# An antibody Fv against a Pyrobaculum LigA-domain protein

The target was an extradiol ring-cleavage dioxygenase LigAB LigA subunit domain-containing protein from Pyrobaculum.

Target sequence: MISRNDKFKIESLLRDFHLKPEVRERFKKEPDRVMQEYGIDPNYWPLLKEGRLRTLYQMGIHQLLLYHLAHVLGIKRDEYVRRINSPEY

Starting Fv: VH: QVQLVQSGAEVKKPGSSVKVSCKASGGNFNSLALSWVRQAPGQGLEYLGYIEIIPDIVNYNEKFKGRVTITADKSTSTAYMELSSLRSEDTAVYYCARFRPPSIFSKKGDDVWGQGTMVTVSS VL: DVVMTQSPLSLPVTLGQPASISCRSSQSLTNSDGDTDLNWFQQRPGQSPRRLIYKGSNRASGVPDRFSGSGSGTDFTLKISRVEAEDVGVYYCMQDFYFPRTFGQGTKLEIK

The two are predicted to dock like this:
Amino acid sequence: MISRNDKFKIESLLRDFHLKPEVRERFKKEPDRVMQEYGIDPNYWPLLKEGRLRTLYQMGIHQLLLYHLAHVLGIKRDEYVRRINSPEY
Amino acid sequence: QVQLVQSGAEVKKPGSSVKVSCKASGGNFNSLALSWVRQAPGQGLEYLGYIEIIPDIVNYNEKFKGRVTITADKSTSTAYMELSSLRSEDTAVYYCARFRPPSIFSKKGDDVWGQGTMVTVSS
Amino acid sequence: DVVMTQSPLSLPVTLGQPASISCRSSQSLTNSDGDTDLNWFQQRPGQSPRRLIYKGSNRASGVPDRFSGSGSGTDFTLKISRVEAEDVGVYYCMQDFYFPRTFGQGTKLEIK
């Protein structure tokens, strides 16, 4: 299970996707650097970059924040719903 | 790139169990989701289930009625699939695979398959 | 489970000629955004499967442009514009829209 500290760092990034357009745009261009600046453990970087929403949800990441990740990744509404509800994601 | 190497062929009797290993190298094991698929001789492919290594979440195809167990050992970068109460119709090549969906950072997705493990169930 | 039905199951083709494989699903694989979770895999003799087409019509990395996928809803087609000797093998469609993932029965492509 994800630590509270790691959860906080991931959720801080996802919250900033909504609140800080610069962070959102930087993530699209240099995702690894942005995640490093937020102190996110590299083990989680592929989960964020690939949009593995169900896995992130099961780790305890708040579902409303996962929608912000989906938006940054270009994941549309029906695909977002499928991913977050599918056991395979 | 990730590479998946599976354990060798097995011959088993009905009613026994088999445990197939899938060792990953060349990548970050902890970030993988590994699927298991089988193929009976002359037949199509059948999906068994998958494991997300972190946070250690497993999902099974209900068709196997709790006969399949998927696990992982992070210290050896190895995933396992165990099938119990073997029947002759379980004779198949068993594959582990990583399916990576396309994303803005991985344009076309990227799949990796193990070489397959032949499991023969005979009386 | 979603049933995937392929035709033909056996496809002998003359070298250099086109080939076409059909796949039908028991449920629509196209969502309201227009995305289609239909994939095509190739399995050469003695090898593990490899993905050729994802999301209905997109070629996977390293797949020659003689392979193309089309279709939506419940009806899908894989086409090979000019069959080469290396194309011998079994072709599978797979849906990735519903759990569990399910595959078609396979189409064995052979050179006449």

The site was largely helical, running from Phe27 through a patch around Asn43 and Met59 to charged residues around Glu79, and on to the terminal loop, Pro87 to Tyr89. Binder residues are marked HC (heavy chain) or LC (light chain), and unmarked residues are the target's. Numbering is sequential along each chain. Every structure and every gain, loss or neutral result here was computed rather than measured.

## 1. HC Asn59→Leu

In the starting design, HC Asn59 of CDR-H2 rested against the target's Pro87. Leucine was predicted to be damaging, and the start remained the running best. The complex could not be modelled with confidence, so no contacts were available to explain the loss.

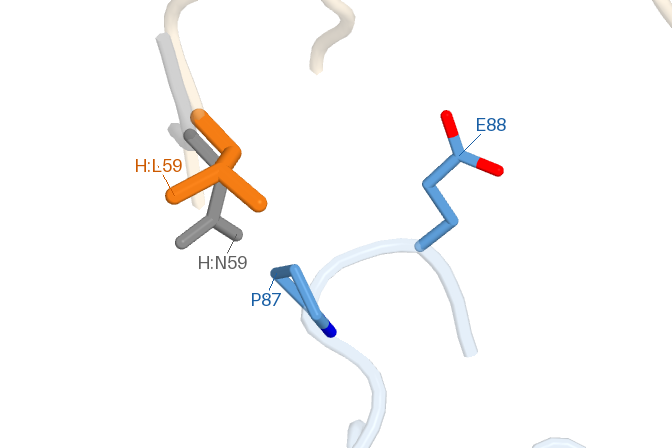
HC Asn59→Leu near Pro87 and Glu88, with the old side chain gray, the new one orange and target residues blue. The close-ups each come from a single predicted structure, whose polar contacts are dashed; some don't hold up in repeat predictions, and the text doesn't count them.

## 2. HC Leu32→Tyr

HC Leu32, in CDR-H1, only grazed Arg52. The modelled interaction was essentially unchanged, and the substitution was not kept. Tyrosine made the same marginal contact, suggesting that its ring and hydroxyl found little to engage.

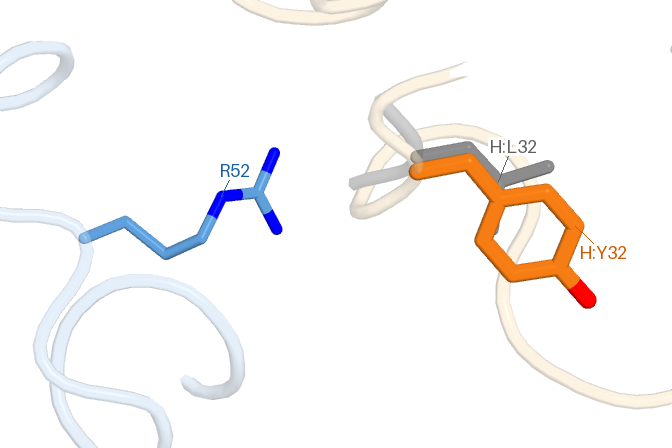
HC Leu32→Tyr beside the target's Arg52.

## 3. HC Asn59→Ile

The asparagine lying against Pro87 was next replaced with isoleucine. This was predicted to be tolerated, with no gain over the running best. Isoleucine preserved the proline contact. Since it is also nonpolar, leucine's poorer result probably reflected shape more than the loss of a polar amide.

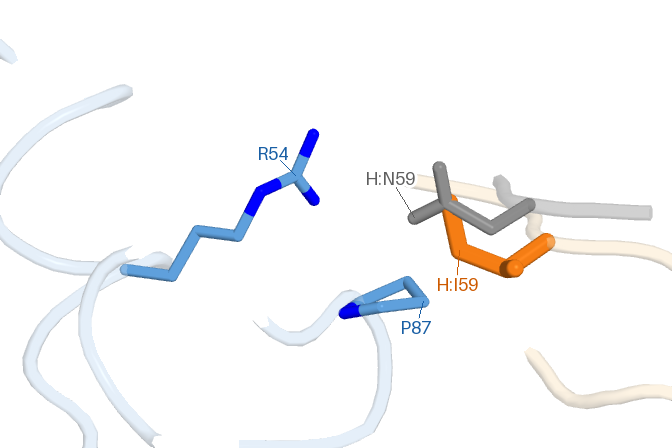
HC Asn59→Ile with the target's Arg54 and Pro87.

## 4. HC Asn28→Gly

HC Asn28 in CDR-H1 formed a hydrogen bond with Asn43. Removing its side chain left the modelled interaction about as strong, and asparagine was retained. Glycine had no consistent target contact, so the bond apparently contributed little, as often happens when water can satisfy the same groups.

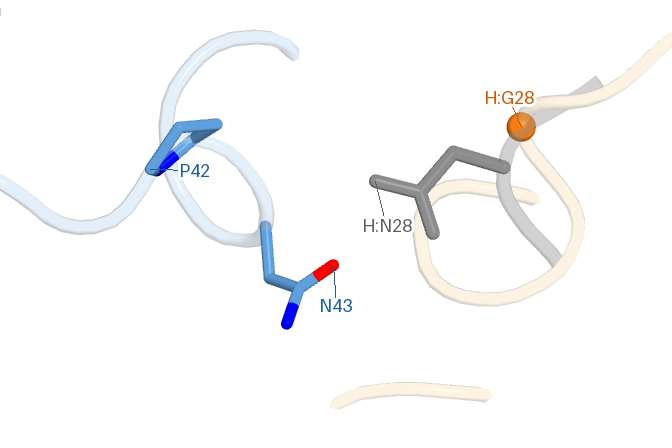
HC Asn28→Gly near the target's Pro42 and Asn43.

## 5. LC Asp37→Tyr

LC Asp37, in CDR-L1, made a salt bridge with Arg82 while sitting near the negative charge of Glu79. The modelled interaction got stronger, and this design became the running best.

Tyrosine hydrogen-bonded to Glu79 and lay against both Glu79 and Arg82. Elsewhere, the HC Phe99 backbone gained a hydrogen bond to Tyr89. Relief of charge repulsion, together with the new contacts, probably outweighed the lost salt bridge.

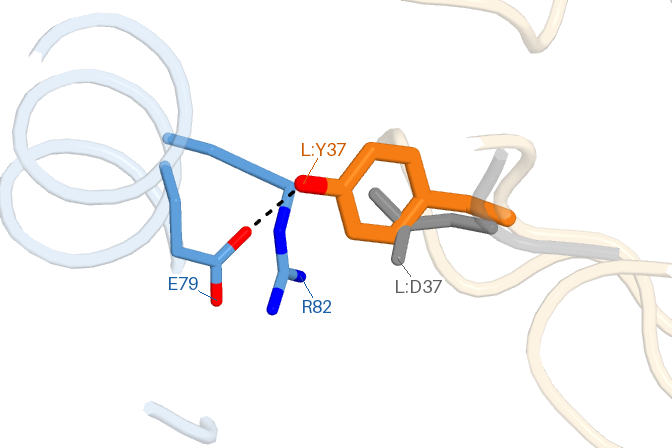
LC Asp37→Tyr with the target's Glu79 and Arg82.

## 6. HC Ile54→Leu

In the running best, HC Ile54 of CDR-H2 contacted Tyr44. Its isomer leucine was predicted to be advantageous and was carried forward alongside LC Tyr37. Leucine reached Asn43 as well as Tyr44. Moving the branch one carbon farther from the backbone may have let the same nonpolar volume fit this helix more closely.

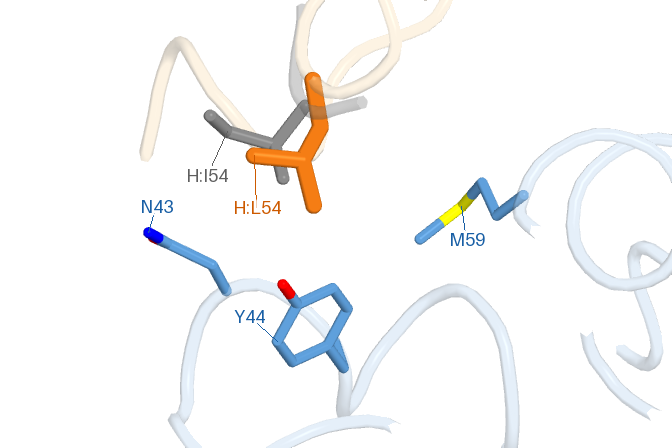
HC Ile54→Leu among the target's Asn43, Tyr44 and Met59.

## 7. HC Asn30→Ala

HC Asn30 in CDR-H1 by now made only glancing contact with Asn43. Alanine was predicted to be tolerated but was not adopted. It brushed Asn43 too, so the amide seemed dispensable. At Glu88, packing by LC Phe99 appeared while a hydrogen bond from HC Ser35 disappeared.

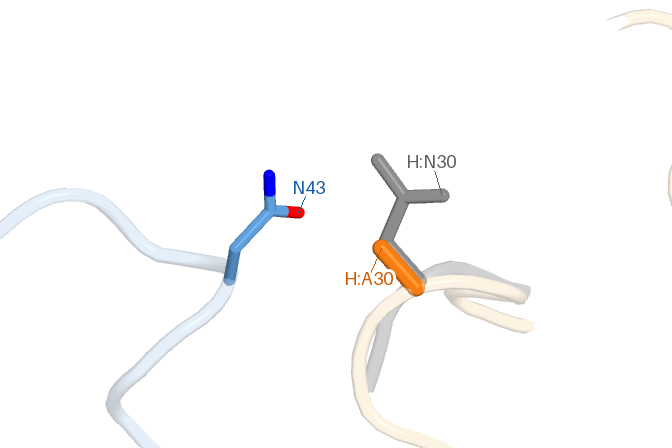
HC Asn30→Ala beside the target's Asn43.

## 8. LC Tyr37→Lys

LC Tyr37 hydrogen-bonded to Glu79 and pressed against it and Arg82. With lysine, the modelled interaction held level, and tyrosine stayed in the running best.

Lysine formed a salt bridge with Glu79 but brought positive charge near Arg82 and Arg83. LC Asp35 also came near Glu79, and several contacts were lost, including the salt bridge from HC Arg100 to Glu50. These effects may have cancelled. That two such different residues performed alike suggested that removing aspartate's negative charge accounted for much of the earlier gain.

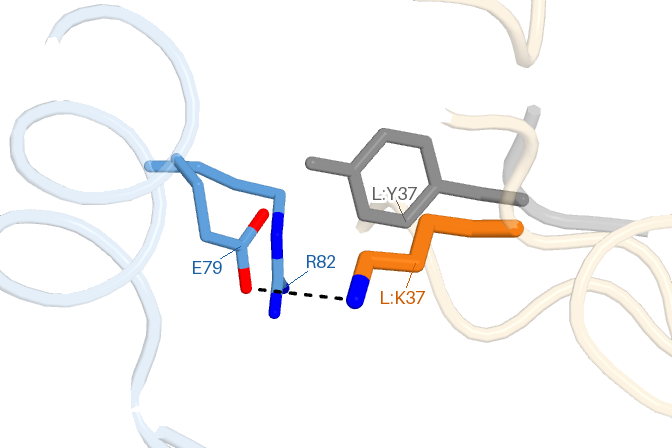
LC Tyr37→Lys with the target's Glu79 and Arg82.

## 9. HC Pro55→Ala

HC Pro55, in CDR-H2, sat against Thr55 and Met59. Alanine made the modelled interaction stronger and joined the running best.

Alanine itself kept only the Met59 contact, but neighbouring HC Leu54 now reached Leu47. HC Ser31 gained packing against Asn43 and LC Phe99 against Glu88, while HC Ser35 lost its hydrogen bond to Glu88. Removing the rigid proline ring may have allowed the loop to settle better, with the benefit arising through other residues.

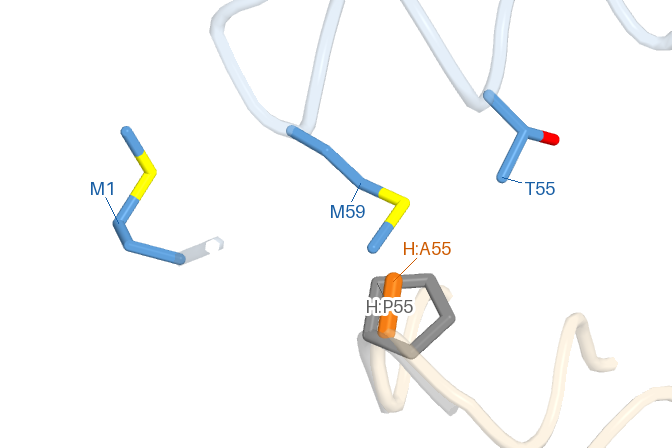
HC Pro55→Ala with the target's Met1, Thr55 and Met59.

## 10. HC Ala33→Ser

HC Ala33 of CDR-H1 lay just within reach of Arg52 and Tyr89. The prediction was neutral, so alanine remained. Serine skimmed only Arg52. Elsewhere, HC Glu52 gained packing against Arg52 and HC Ser103 bonded to the Lys49 backbone, but these additions brought no evident benefit.

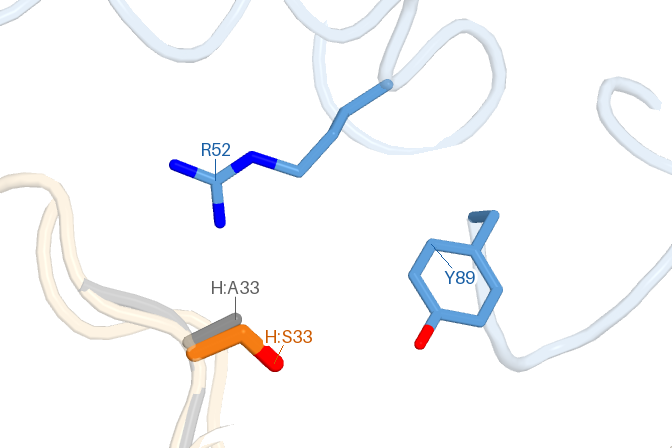
HC Ala33→Ser near the target's Arg52 and Tyr89.

## 11. LC Phe97→Arg

In CDR-L3, LC Phe97 leaned on Arg82. Arginine was predicted to be tolerated, leaving the running best unchanged. It scarcely contacted Arg82, which suggested that the aromatic packing there had been a minor contribution.

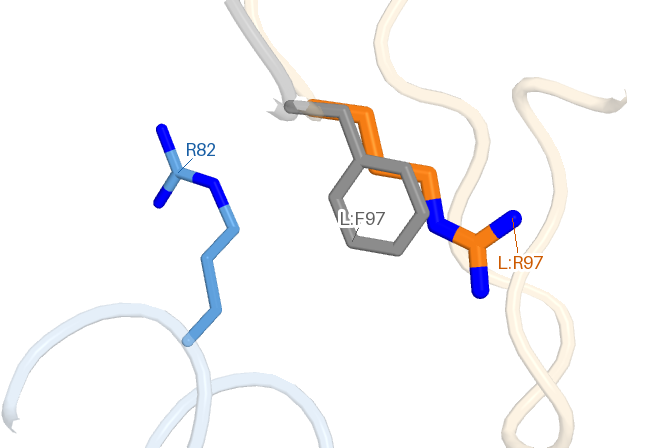
LC Phe97→Arg beside the target's Arg82.

## 12. HC Phe105→Pro

HC Phe105 in CDR-H3 nestled among Phe27, Lys28, Pro31, Lys49 and Leu73. The modelled interaction got weaker with proline, and phenylalanine was kept.

Proline retained only the Leu73 contact, and HC Ser31 lost its packing against Asn43. The large ring probably suited a pocket formed by nonpolar residues and the hydrocarbon stems of lysines. Proline was too short to span it and may also have distorted the loop.

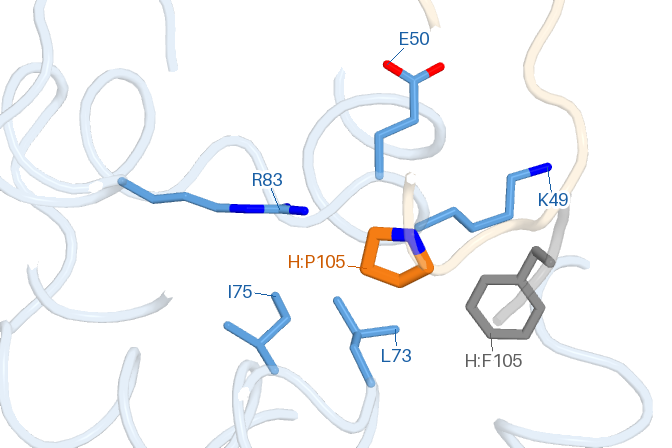
HC Phe105→Pro, with the old binder superposed on the new pose, near the target's Lys49, Glu50, Leu73, Ile75 and Arg83.

## 13. HC Phe99→Gln

HC Phe99, also in CDR-H3, hydrogen-bonded to Tyr89 through its backbone. Glutamine made no appreciable difference to the modelled interaction and was set aside. Only a faint Tyr89 contact remained. HC Pro101 gained contacts with Glu50, Arg52 and Arg83, while packing at Pro87 and Glu88 thinned, possibly an even exchange.

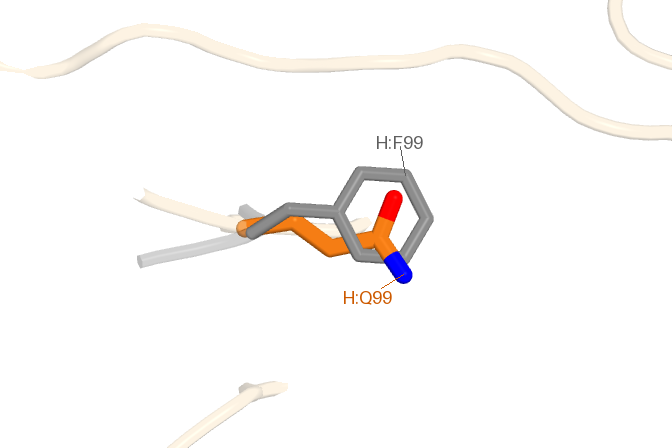
HC Phe99→Gln, with no target residue close enough to be drawn.

## 14. HC Leu32→Phe

HC Leu32 still sat at the edge of Arg52. Phenylalanine was predicted to be tolerated and was not carried forward. It made equally slight contact, and HC Ser31 lost its packing against Asn43. As with tyrosine, extra aromatic bulk seemed to find no partner.

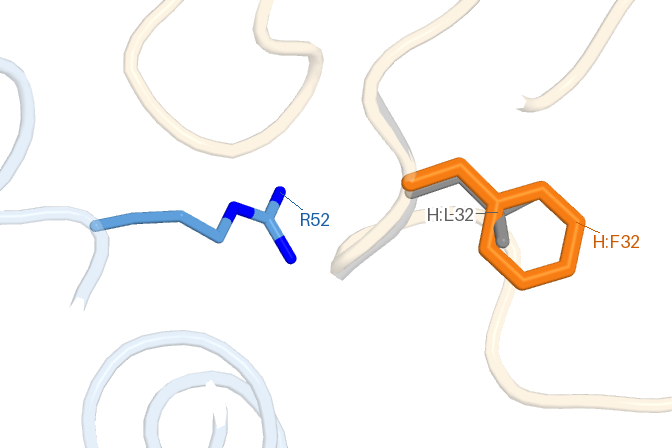
HC Leu32→Phe beside the target's Arg52.

## 15. HC Leu54→Met

HC Leu54 now touched Asn43, Tyr44, Leu47 and Met59. Methionine was predicted to be damaging, so leucine stayed.

Methionine missed Leu47 but kept the other partners. New CDR-H3 contacts with Lys49, Glu50 and Arg83 did not compensate. Together with the isoleucine comparison, this suggested a patch sensitive to shape, where leucine fitted better than either a β-branched or a flexible, unbranched side chain.

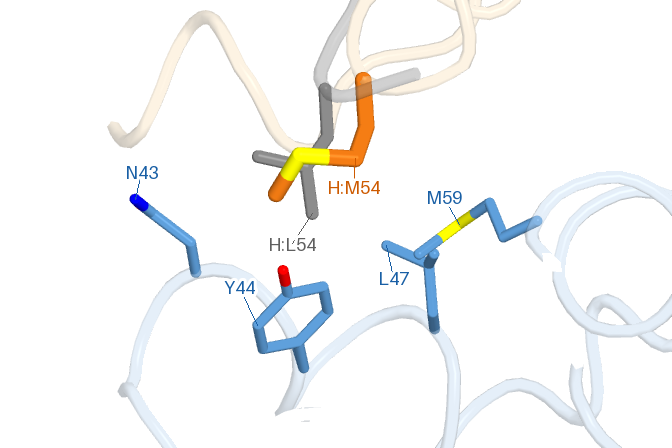
HC Leu54→Met among the target's Asn43, Tyr44, Leu47 and Met59.

## 16. LC Ser32→His

LC Ser32 in CDR-L1 hydrogen-bonded to Asp78 through both backbone and side chain. The modelled interaction stayed about the same with histidine, and serine was retained. Histidine preserved both bonds and added packing against Asp78, which apparently offered little extra.

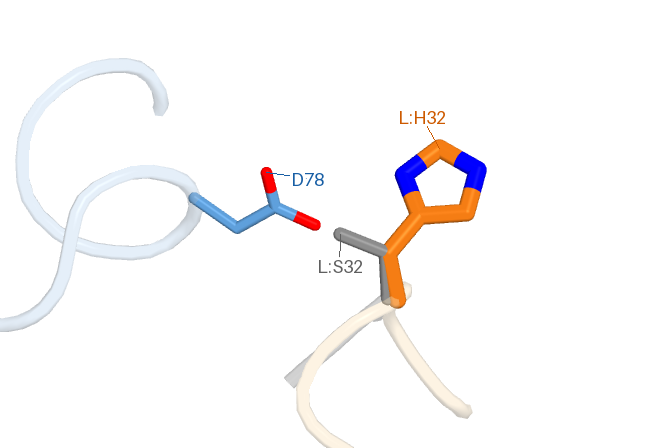
LC Ser32→His beside the target's Asp78.

## The final design and the target's preferences

The best overall was design 9, combining LC Asp37→Tyr + HC Ile54→Leu + HC Pro55→Ala. Its modelled interaction was far stronger than that of the start, and its interface was predicted with confidence.

Final Fv: VH: QVQLVQSGAEVKKPGSSVKVSCKASGGNFNSLALSWVRQAPGQGLEYLGYIEILADIVNYNEKFKGRVTITADKSTSTAYMELSSLRSEDTAVYYCARFRPPSIFSKKGDDVWGQGTMVTVSS VL: DVVMTQSPLSLPVTLGQPASISCRSSQSLTNSDGDTYLNWFQQRPGQSPRRLIYKGSNRASGVPDRFSGSGSGTDFTLKISRVEAEDVGVYYCMQDFYFPRTFGQGTKLEIK

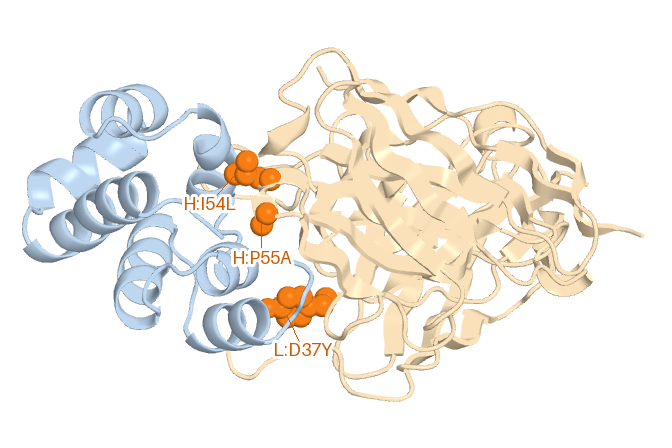
The whole final complex, with the target pale blue, the binder pale orange and side chains that differ from the start as orange spheres.

The predictions favored well-fitted nonpolar side chains on the heavy chain: a large aromatic at HC 105 for the pocket between Phe27 and Leu73, leucine at HC 54 against Tyr44, Leu47 and Met59, and alanine over proline at HC 55. At LC 37 they favored a partner for Glu79, with tyrosine and lysine performing similarly.

Salt bridges from HC Glu52 to Arg52, HC Arg100 to Glu50 and LC Arg101 to Glu88 also spanned the modelled interface, although those binder residues were never substituted. HC 28, 30, 32, 33 and 99 and LC 32 and 97 accepted the replacements tried without predicted gain.

The choices the predictions argued against were aspartate at LC 37, proline at HC 55 or 105, isoleucine or methionine at HC 54, and leucine at HC 59, where asparagine and isoleucine both served.